# Side-chain swaps in an antibody against a Crateriforma DUF3553 protein

The target, a DUF3553 domain-containing protein from Crateriforma: MNSHVAPRHFSVGDRLVDPERPKWGTGVVVRDSSAARSPTVGQRLDVEWEHRGLTTVLTATRNLKPLDA

The starting antibody Fv: VH: QVQLVQSGAEVKKPGSSVKVSCKASGGTFSDDDFSWVRQAPGQGLEWMGGIIPISGTTNYAQKFQGRVTITADESTSTAYMELSSLRSEDTAVYYCARLSKGGVADVMDVWGKGTTVTVSS VL: QSVLTQPPSVSAAPGQKVTISCSGSSSLGSDFIVSWYQQLPGTAPKLLIYDNNQRASGIPDRFSGSKSGTSATLGITGLQTGDEADYYCGTLLGNGRPSRVFGGGTKLTVL

Structure prediction before any mutation:
């Protein structure tokens, strides 16, 4: 069964976007408060968005993309 | 404060469809995510699916895949859930709920009062 | 097999403490995040606890949540007749599964 893909991993300082929330603009990871590797939630990140401010996201439930890829 | 106002009760025949509305006020509709949850009489809560209105992205529980369609109309701040091929087992109260956007574990922090759908054979 | 398992009912007298359990299946691992909802008779559910142990706005501190391993617990102290309700735990699921799932619910009777 190959239908599950691990969430992309991000580090503090990484720049990213959320394609499902295009009005938020570019995000920067400012904190990672998760335990290492969680199949249920992935990482728990605080992200500062250009047009939304600070949010906490769970990478397992979001399709976040690195900006500099 | 965000409020969710749902459409009124429906009585439907088997084989028909129902479309329930959920109008949001007091927030920025396109910044919120929404879910639909149903509860058959005497039964527990059952998540049906959800939508991210800003992108139109939907996610459906496997049980309802193929029968449920969730949509959103940003201009009226309204989410919709349509369930087709109705059966008597679909008799339930249907709730819409807003998902918390404060970045803390996307949970349903505001609920509509529910819409009773009765499917009579 | 339920992903989250709750006892069908619990009871206690006014003024007492009660706990309601929510056990995750082995497929969730131990780091899933639990929310709790109260459903008073004839009403919509209301969020009580999120992020395992954080009270929602306006929820009195006699409601508490905790989680250890695959088991989560809702605690209610100083029970009141108005606490008589159904209580549901919920969690998020990762890729390839429904995004959200609820336990079967626990009916609290205050005798």
């Amino acid at each position: 069964m190959n239908s599950h893909v691990a969430p992309r991993h991000f580090s503090v300082g990484d720049r990213l976007v959320d394609p499902e929330r295009p009005k938020w603009g570019t995000g920067v990871v400012v904190r990672d408060s998760s335990a290492a590797r969680s199949p249920t939630v992935g990482q728990r990140l605080d992200v500062e968005w250009e047009h939304r401010g600070l949010t906490t996201v769970l990478t397992a439930t979001r399709n976040l993309k690195p900006l500099d890829a | 404060q965000v409020q969710l106002v749902q459409s009124g009760a429906e009585v439907k025949k088997p084989g028909s469809s129902v479309k329930v509305s959920c109008k949001a006020s007091g927030g920025t509709f396109s910044d919120d995510d929404f879910s639909w949850v149903r509860q058959a009489p005497g039964q527990g809560l059952e998540w049906m699916g959800g939508i991210i209105p800003i992108s139109g992205t939907t996610n459906y529980a496997q049980k309802f895949q193929g029968r449920v369609t969730i949509t959103a109309d940003e201009s009226t701040s309204t989410a919709y859930m349509e369930l087709s091929s109705l059966r008597s087992e679909d008799t339930a109260v249907y709730y819409c709920a807003r998902l918390s956007k404060g970045g803390v574990a996307d949970v349903m922090d505001v609920w509509g009062k529910g819409t009773t759908v009765t499917v009579s054979s | 097999q339920s992903v989250l398992t709750q006892p069908p009912s619990v009871s206690a007298a006014p003024g007492q403490k009660v706990t309601i359990s929510c056990s995750g299946s082995s497929s969730l691992g131990s780091d899933f995040i639990v929310s709790w909802y109260q459903q008073l008779p004839g009403t919509a559910p209301k969020l009580l606890i999120y992020d395992n142990n954080q009270r929602a706005s306006g929820i009195p501190d006699r409601f508490s949540g905790s989680k250890s391993g695959t088991s989560a617990t809702l605690g209610i102290t100083g029970l009141q007749t108005g606490d008589e309700a159904d209580y549901y735990c919920g969690t998020l699921l990762g890729n390839g599964r429904p995004s959200r799932v609820f336990g079967g619910g626990t009916k609290l009777t205050v005798l």

The target site included the stretch from E20 to W24, the loop from S38 to V41, strand residues R44, R52 and L54 to L58, and the segment from A60 to N63. All structures and outcomes here were predicted computationally, and none was measured.

HC and LC mark the binder's heavy and light chains, and residues without a chain label belong to the target. Numbering runs sequentially along each chain.

## HC T58A/G102R/V104I

With HC T58A/G102R/V104I, the modelled interface stayed about the same. Neither the start nor this mutant could be placed reliably on the target, so the start remained the working design.

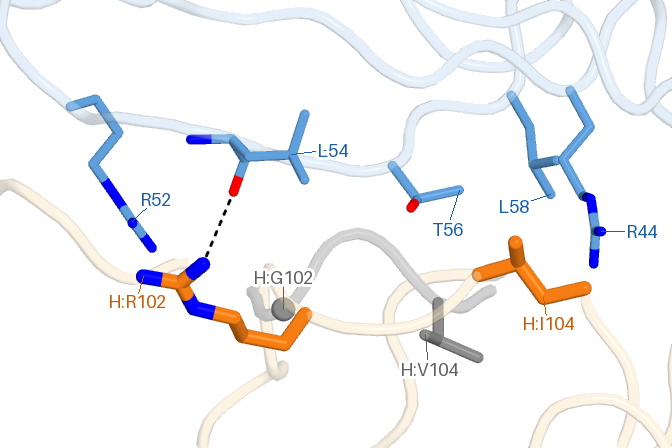
HC V104I and G102R near target R44, R52 and T56, with old side chains gray, new ones orange and target residues blue. Dashes in these pictures mark polar contacts in a single prediction; only those that persist from model to model count as bonds in the text.

## HC A105N and LC G96N

Swapping in two asparagines, HC A105N and LC G96N, made the modelled interface deteriorate. Both enlarged small loop residues, but there were no dependable contacts to explain the loss.

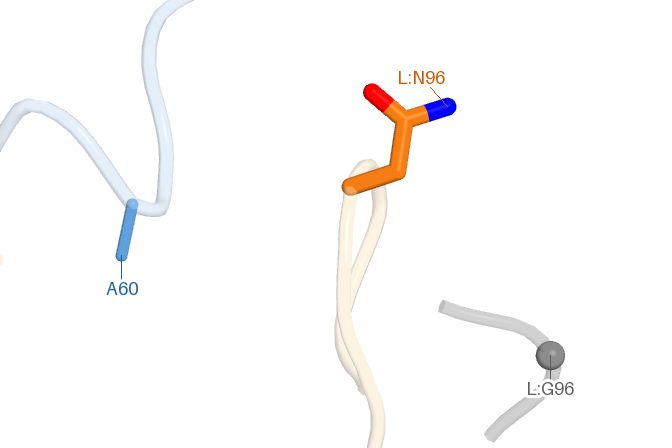
LC G96N near target A60, with the old binder laid onto the new pose.

## HC S55D/G102Q

The modelled interface deteriorated with HC S55D/G102Q. The mutant added a charge to CDR-H2 and an amide to CDR-H3, and its placement stayed uncertain.

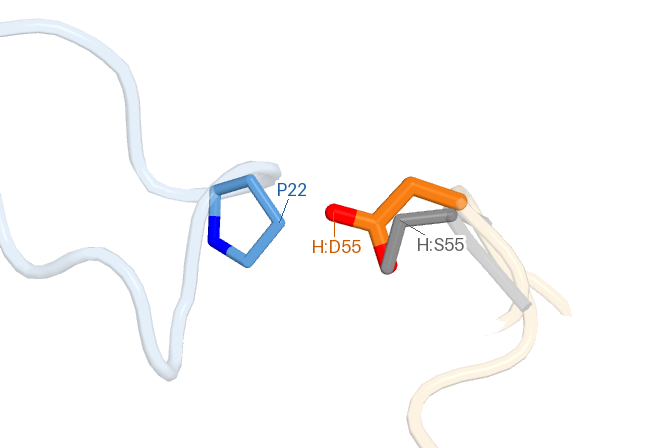
HC S55D near target P22, with the old binder overlaid on the new pose.

## HC S30Y/I52K and LC D51Y

HC S30Y/I52K with LC D51Y caused the modelled interface to deteriorate. A more positive binder might suit this arginine-rich site poorly, though no trustworthy pose supported that inference.

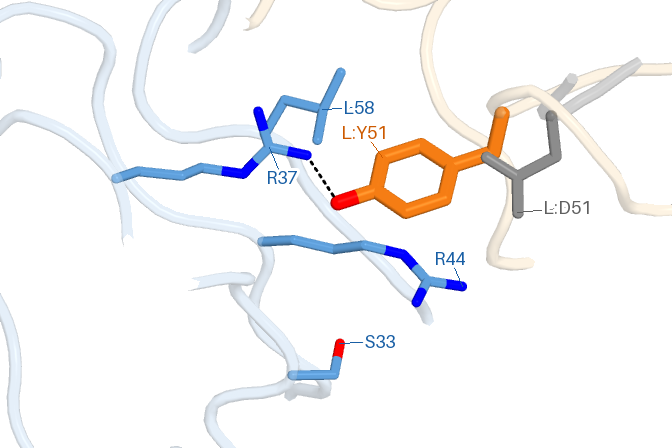
LC D51Y among target S33, R37, R44 and L58.

## HC D33A/G103L and LC N95S

Under HC D33A/G103L and LC N95S, the modelled interface deteriorated. An acid, a flexible glycine and an amide were replaced together, and the cause remained unresolved.

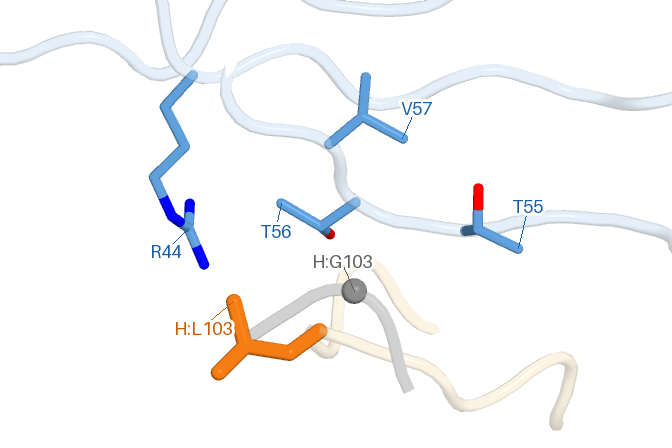
HC G103L beside target R44, T55, T56 and V57.

## HC S30Y/T57H

Two aromatic swaps, HC S30Y/T57H, made the modelled interface deteriorate. No clear binding arrangement emerged, and the start was still the working design.

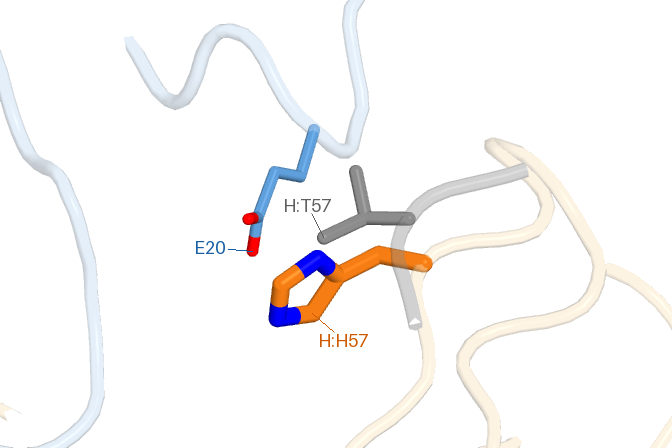
HC T57H beside target E20.

## HC S55G and LC F32V

The modelled interface deteriorated when HC S55G and LC F32V trimmed two side chains. The docking was too uncertain to say why.

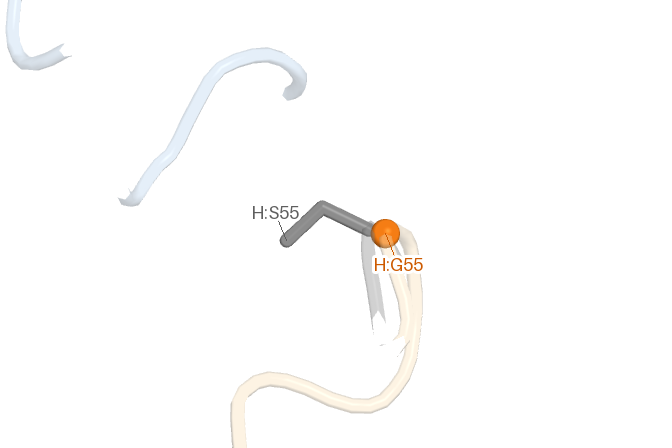
HC S55G, with the old binder laid onto the new pose and no target residue close enough to draw.

## HC I52V/I54D/V104I

With HC I52V/I54D/V104I, the modelled interface improved greatly, and this mutant became the working design. A well-defined pose appeared. HC V52 rested against R21, while HC D54 lay along R21, P22 and K23 and hydrogen-bonded to the K23 backbone. HC I104 contacted R44 and T56, making a backbone hydrogen bond with the latter.

Aspartate plausibly suited the basic patch better than isoleucine, since it is negative and can accept a hydrogen bond from a backbone NH. No swap was isolated, however, and HC V104I had earlier brought no gain in different company.

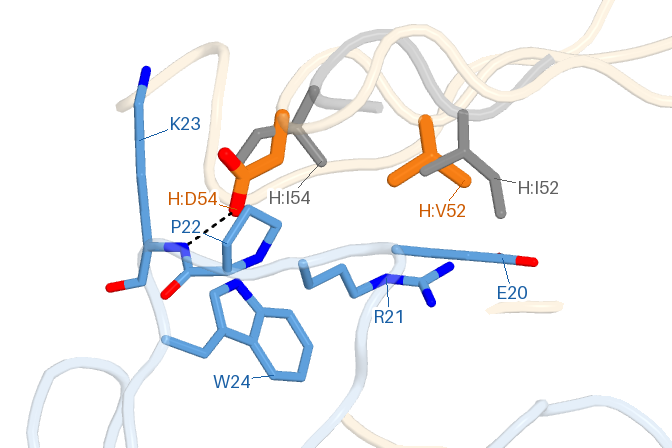
HC I54D and I52V against target E20 to W24.

## HC D31S and LC D51E/G96S

Combining HC D31S with LC D51E/G96S made the modelled interface deteriorate. LC E51 kept the salt bridge to R44, LC S96 kept the backbone bond to A60, and HC S31 leaned on R52, which the aspartate had only grazed. Elsewhere, LC D31 lost its P39 contact and V41 hydrogen bond, but other contacts formed, leaving no clear explanation.

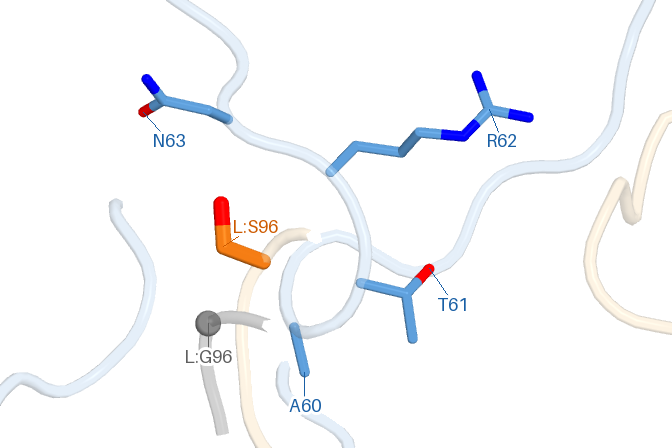
LC G96S beside target A60 to N63.

## HC D32S/S55T and LC D31E

The modelled interface deteriorated with HC D32S/S55T and LC D31E. LC D31 had gripped the S38 to V41 loop through hydrogen bonds, whereas the longer glutamate merely touched V41. HC T55 lost serine's backbone-to-backbone bond with E20, and HC S32 lost a faint contact with R52. Even conservative swaps may have upset the hydrogen-bond geometry.

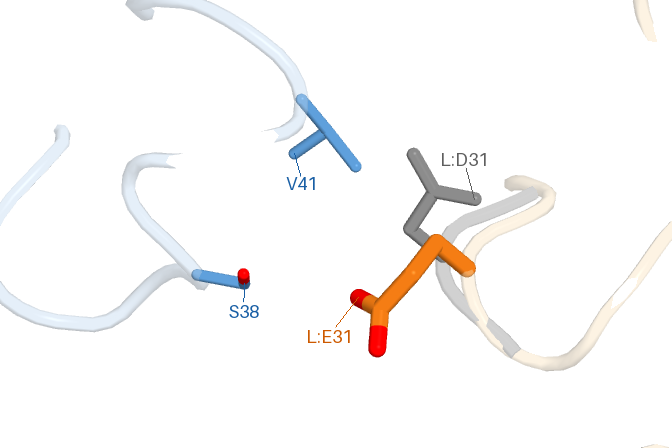
LC D31E near target S38 and V41, with the old binder overlaid on the new pose.

## HC D33Y/I104Q

After HC D33Y/I104Q, the modelled interface deteriorated sharply, and the pose became unreliable. HC D33 had formed a salt bridge with R21, which tyrosine cannot make, and glutamine put a polar group where HC I104 had met R44 and T56. Either swap could have been responsible.

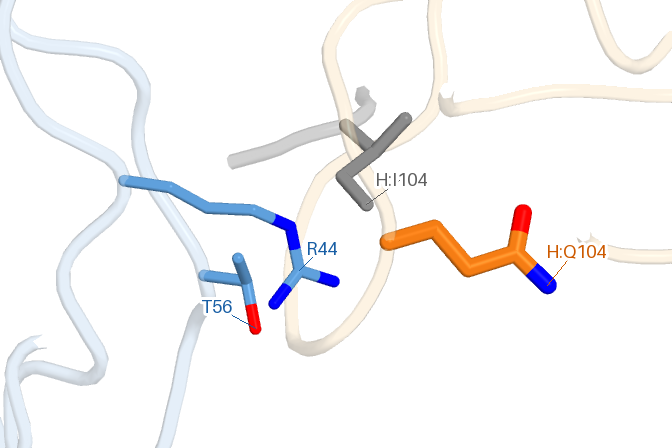
HC I104Q near target R44 and T56.

## HC G103A and LC L28R

Pairing HC G103A with LC L28R made the modelled interface deteriorate. HC positions 103 and 104 both lost their backbone bonds to T56, suggesting that the loop preferred glycine's flexibility. LC R28 reached N2 and H4 but gave up a backbone hydrogen bond to T40.

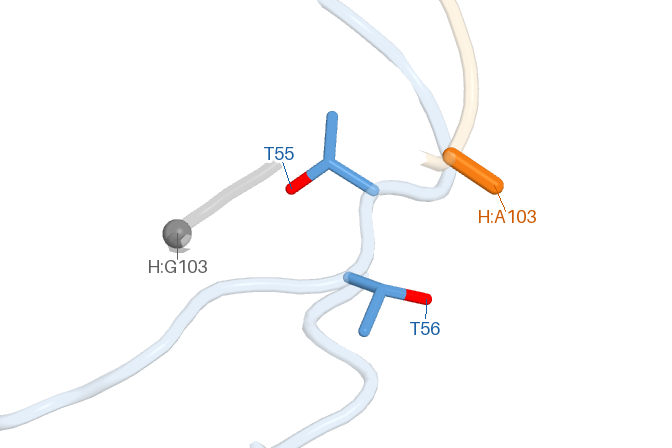
HC G103A near target T55 and T56, with the old binder laid onto the new pose.

## HC K101A and LC L92V

The modelled interface improved with HC K101A and LC L92V, and both entered the working design. HC K101 had pressed against R52, whereas alanine settled against W24. LC V92 kept leucine's contact with T61. HC V52 also reached E20, although HC I104 lost its backbone bond to T56. Relief of repulsion between lysine and arginine was a plausible reason for the gain, but the swaps were not tested separately.

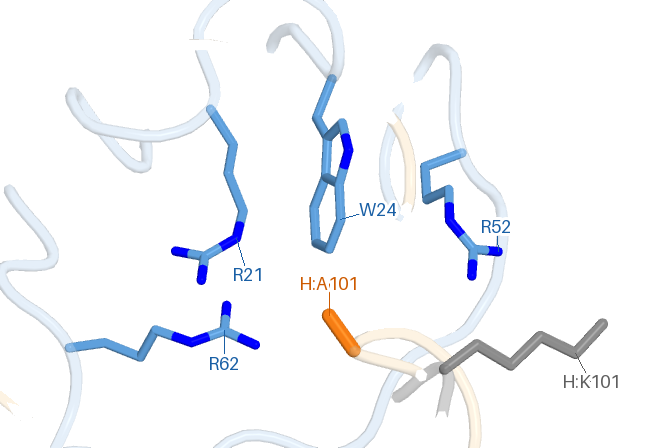
HC K101A among target R21, W24, R52 and R62.

## HC A101E and LC D31T/I33Y

HC A101E with LC D31T/I33Y left the modelled interface essentially unchanged, so the working design stood. HC E101 contacted R52 instead of W24, and LC Y33 traded V41 for R44 while keeping L58. LC T31 hydrogen-bonded to S38 in place of T40 and V41. New contacts from LC L93 and LC G94 to T40 may have compensated.

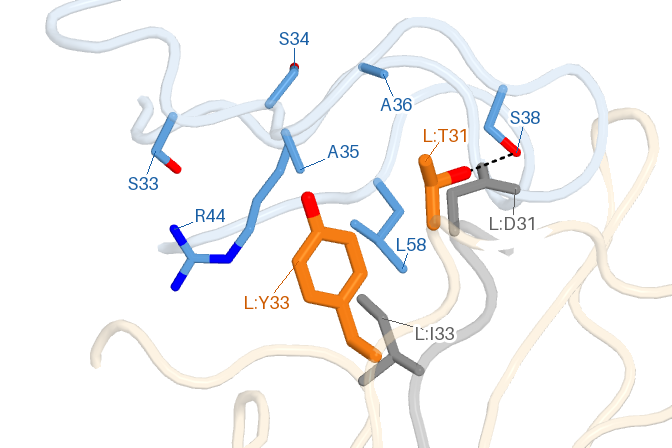
LC D31T and I33Y near target A36, S38, R44 and L58.

## HC T57I and LC D51M/G96D

With HC T57I and LC D51M/G96D, the modelled interface deteriorated severely, and the pose shifted. HC I57 still touched E20. LC M51 lay against R44 and L58 without the former salt bridge, and LC D96 lost glycine's backbone bond to A60. Losing these anchors probably contributed, and hydrogen bonds to the E20 and T40 backbones disappeared too.

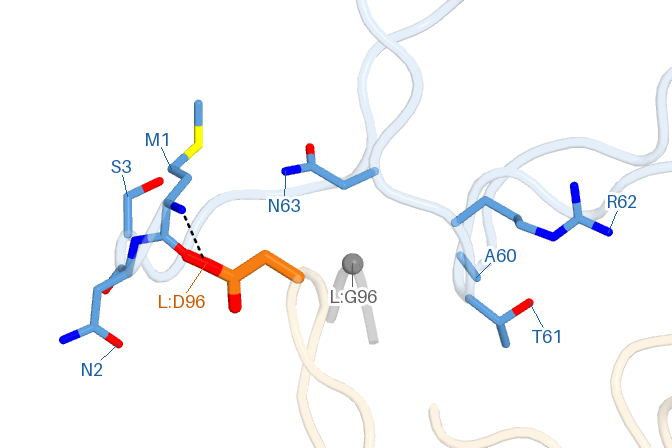
LC G96D near target M1 to S3 and A60 to N63.

## HC T58A/G102N and LC R100H

HC T58A/G102N with LC R100H improved the modelled interface and became the working design. HC G102 had only brushed R52, L54 and T55, whereas asparagine hydrogen-bonded to R52. The neighbouring backbone engaged too, HC A101 with T56 and HC G103 with R44, although the LC lost a bond to V41 and a contact with L58.

Neither HC position 58 nor LC position 100 touched the target steadily, before or after. The contacts thus pointed to the asparagine, without excluding indirect help from the other swaps.

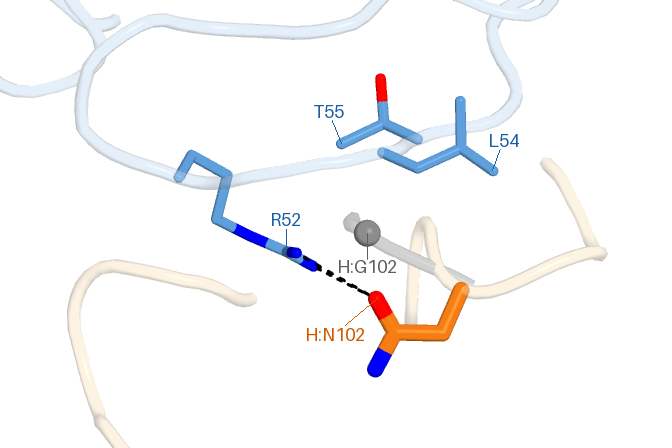
HC G102N beside target R52, L54 and T55.

## The final design

The best design overall: VH: QVQLVQSGAEVKKPGSSVKVSCKASGGTFSDDDFSWVRQAPGQGLEWMGGIVPDSGTANYAQKFQGRVTITADESTSTAYMELSSLRSEDTAVYYCARLSANGIADVMDVWGKGTTVTVSS VL: QSVLTQPPSVSAAPGQKVTISCSGSSSLGSDFIVSWYQQLPGTAPKLLIYDNNQRASGIPDRFSGSKSGTSATLGITGLQTGDEADYYCGTVLGNGRPSHVFGGGTKLTVL

It carried HC I52V/I54D/T58A/K101A/G102N/V104I and LC L92V/R100H. Its modelled interface had improved greatly over the start and was predicted with confidence.

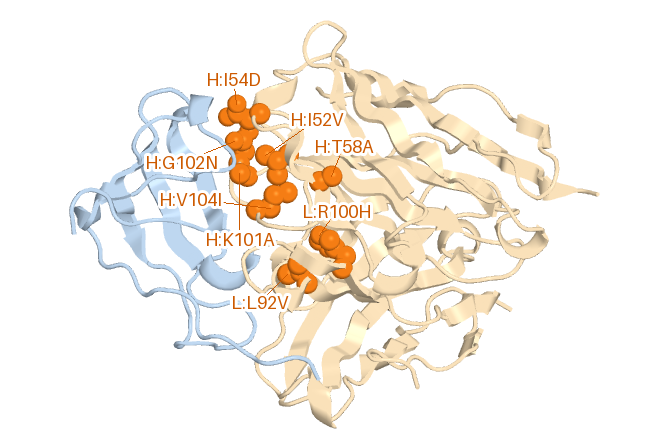
The final complex, with the target pale blue, the binder pale orange and side chains that differ from the start as orange spheres.

## What this target wants from a binder

The predictions favored acids facing the target's basic residues: HC D33 at R21, HC D54 and HC E74 at K23, HC D31 at R52, and LC D51 at R44. LC R97 supplied the reverse pairing with E20.

They also favored small residues where backbones met: HC S55 at E20, HC A101 and HC G103 by the strands, and LC G96 along A60 to N63. Short polar side chains provided hydrogen bonds, from HC N102 to R52, HC D106 to T61, and LC D31 to S38 and T40. Modest hydrophobic groups added packing, with HC V52 on E20 and R21, HC A105 on T56 to L58, and LC V92 on T61.

The predictions argued against removing the acids at HC 33 or LC 51, enlarging the glycines at HC 103 or LC 96, replacing HC S55, or keeping lysine at HC 101. Because every mutant combined swaps, each of these preferences remained an inference.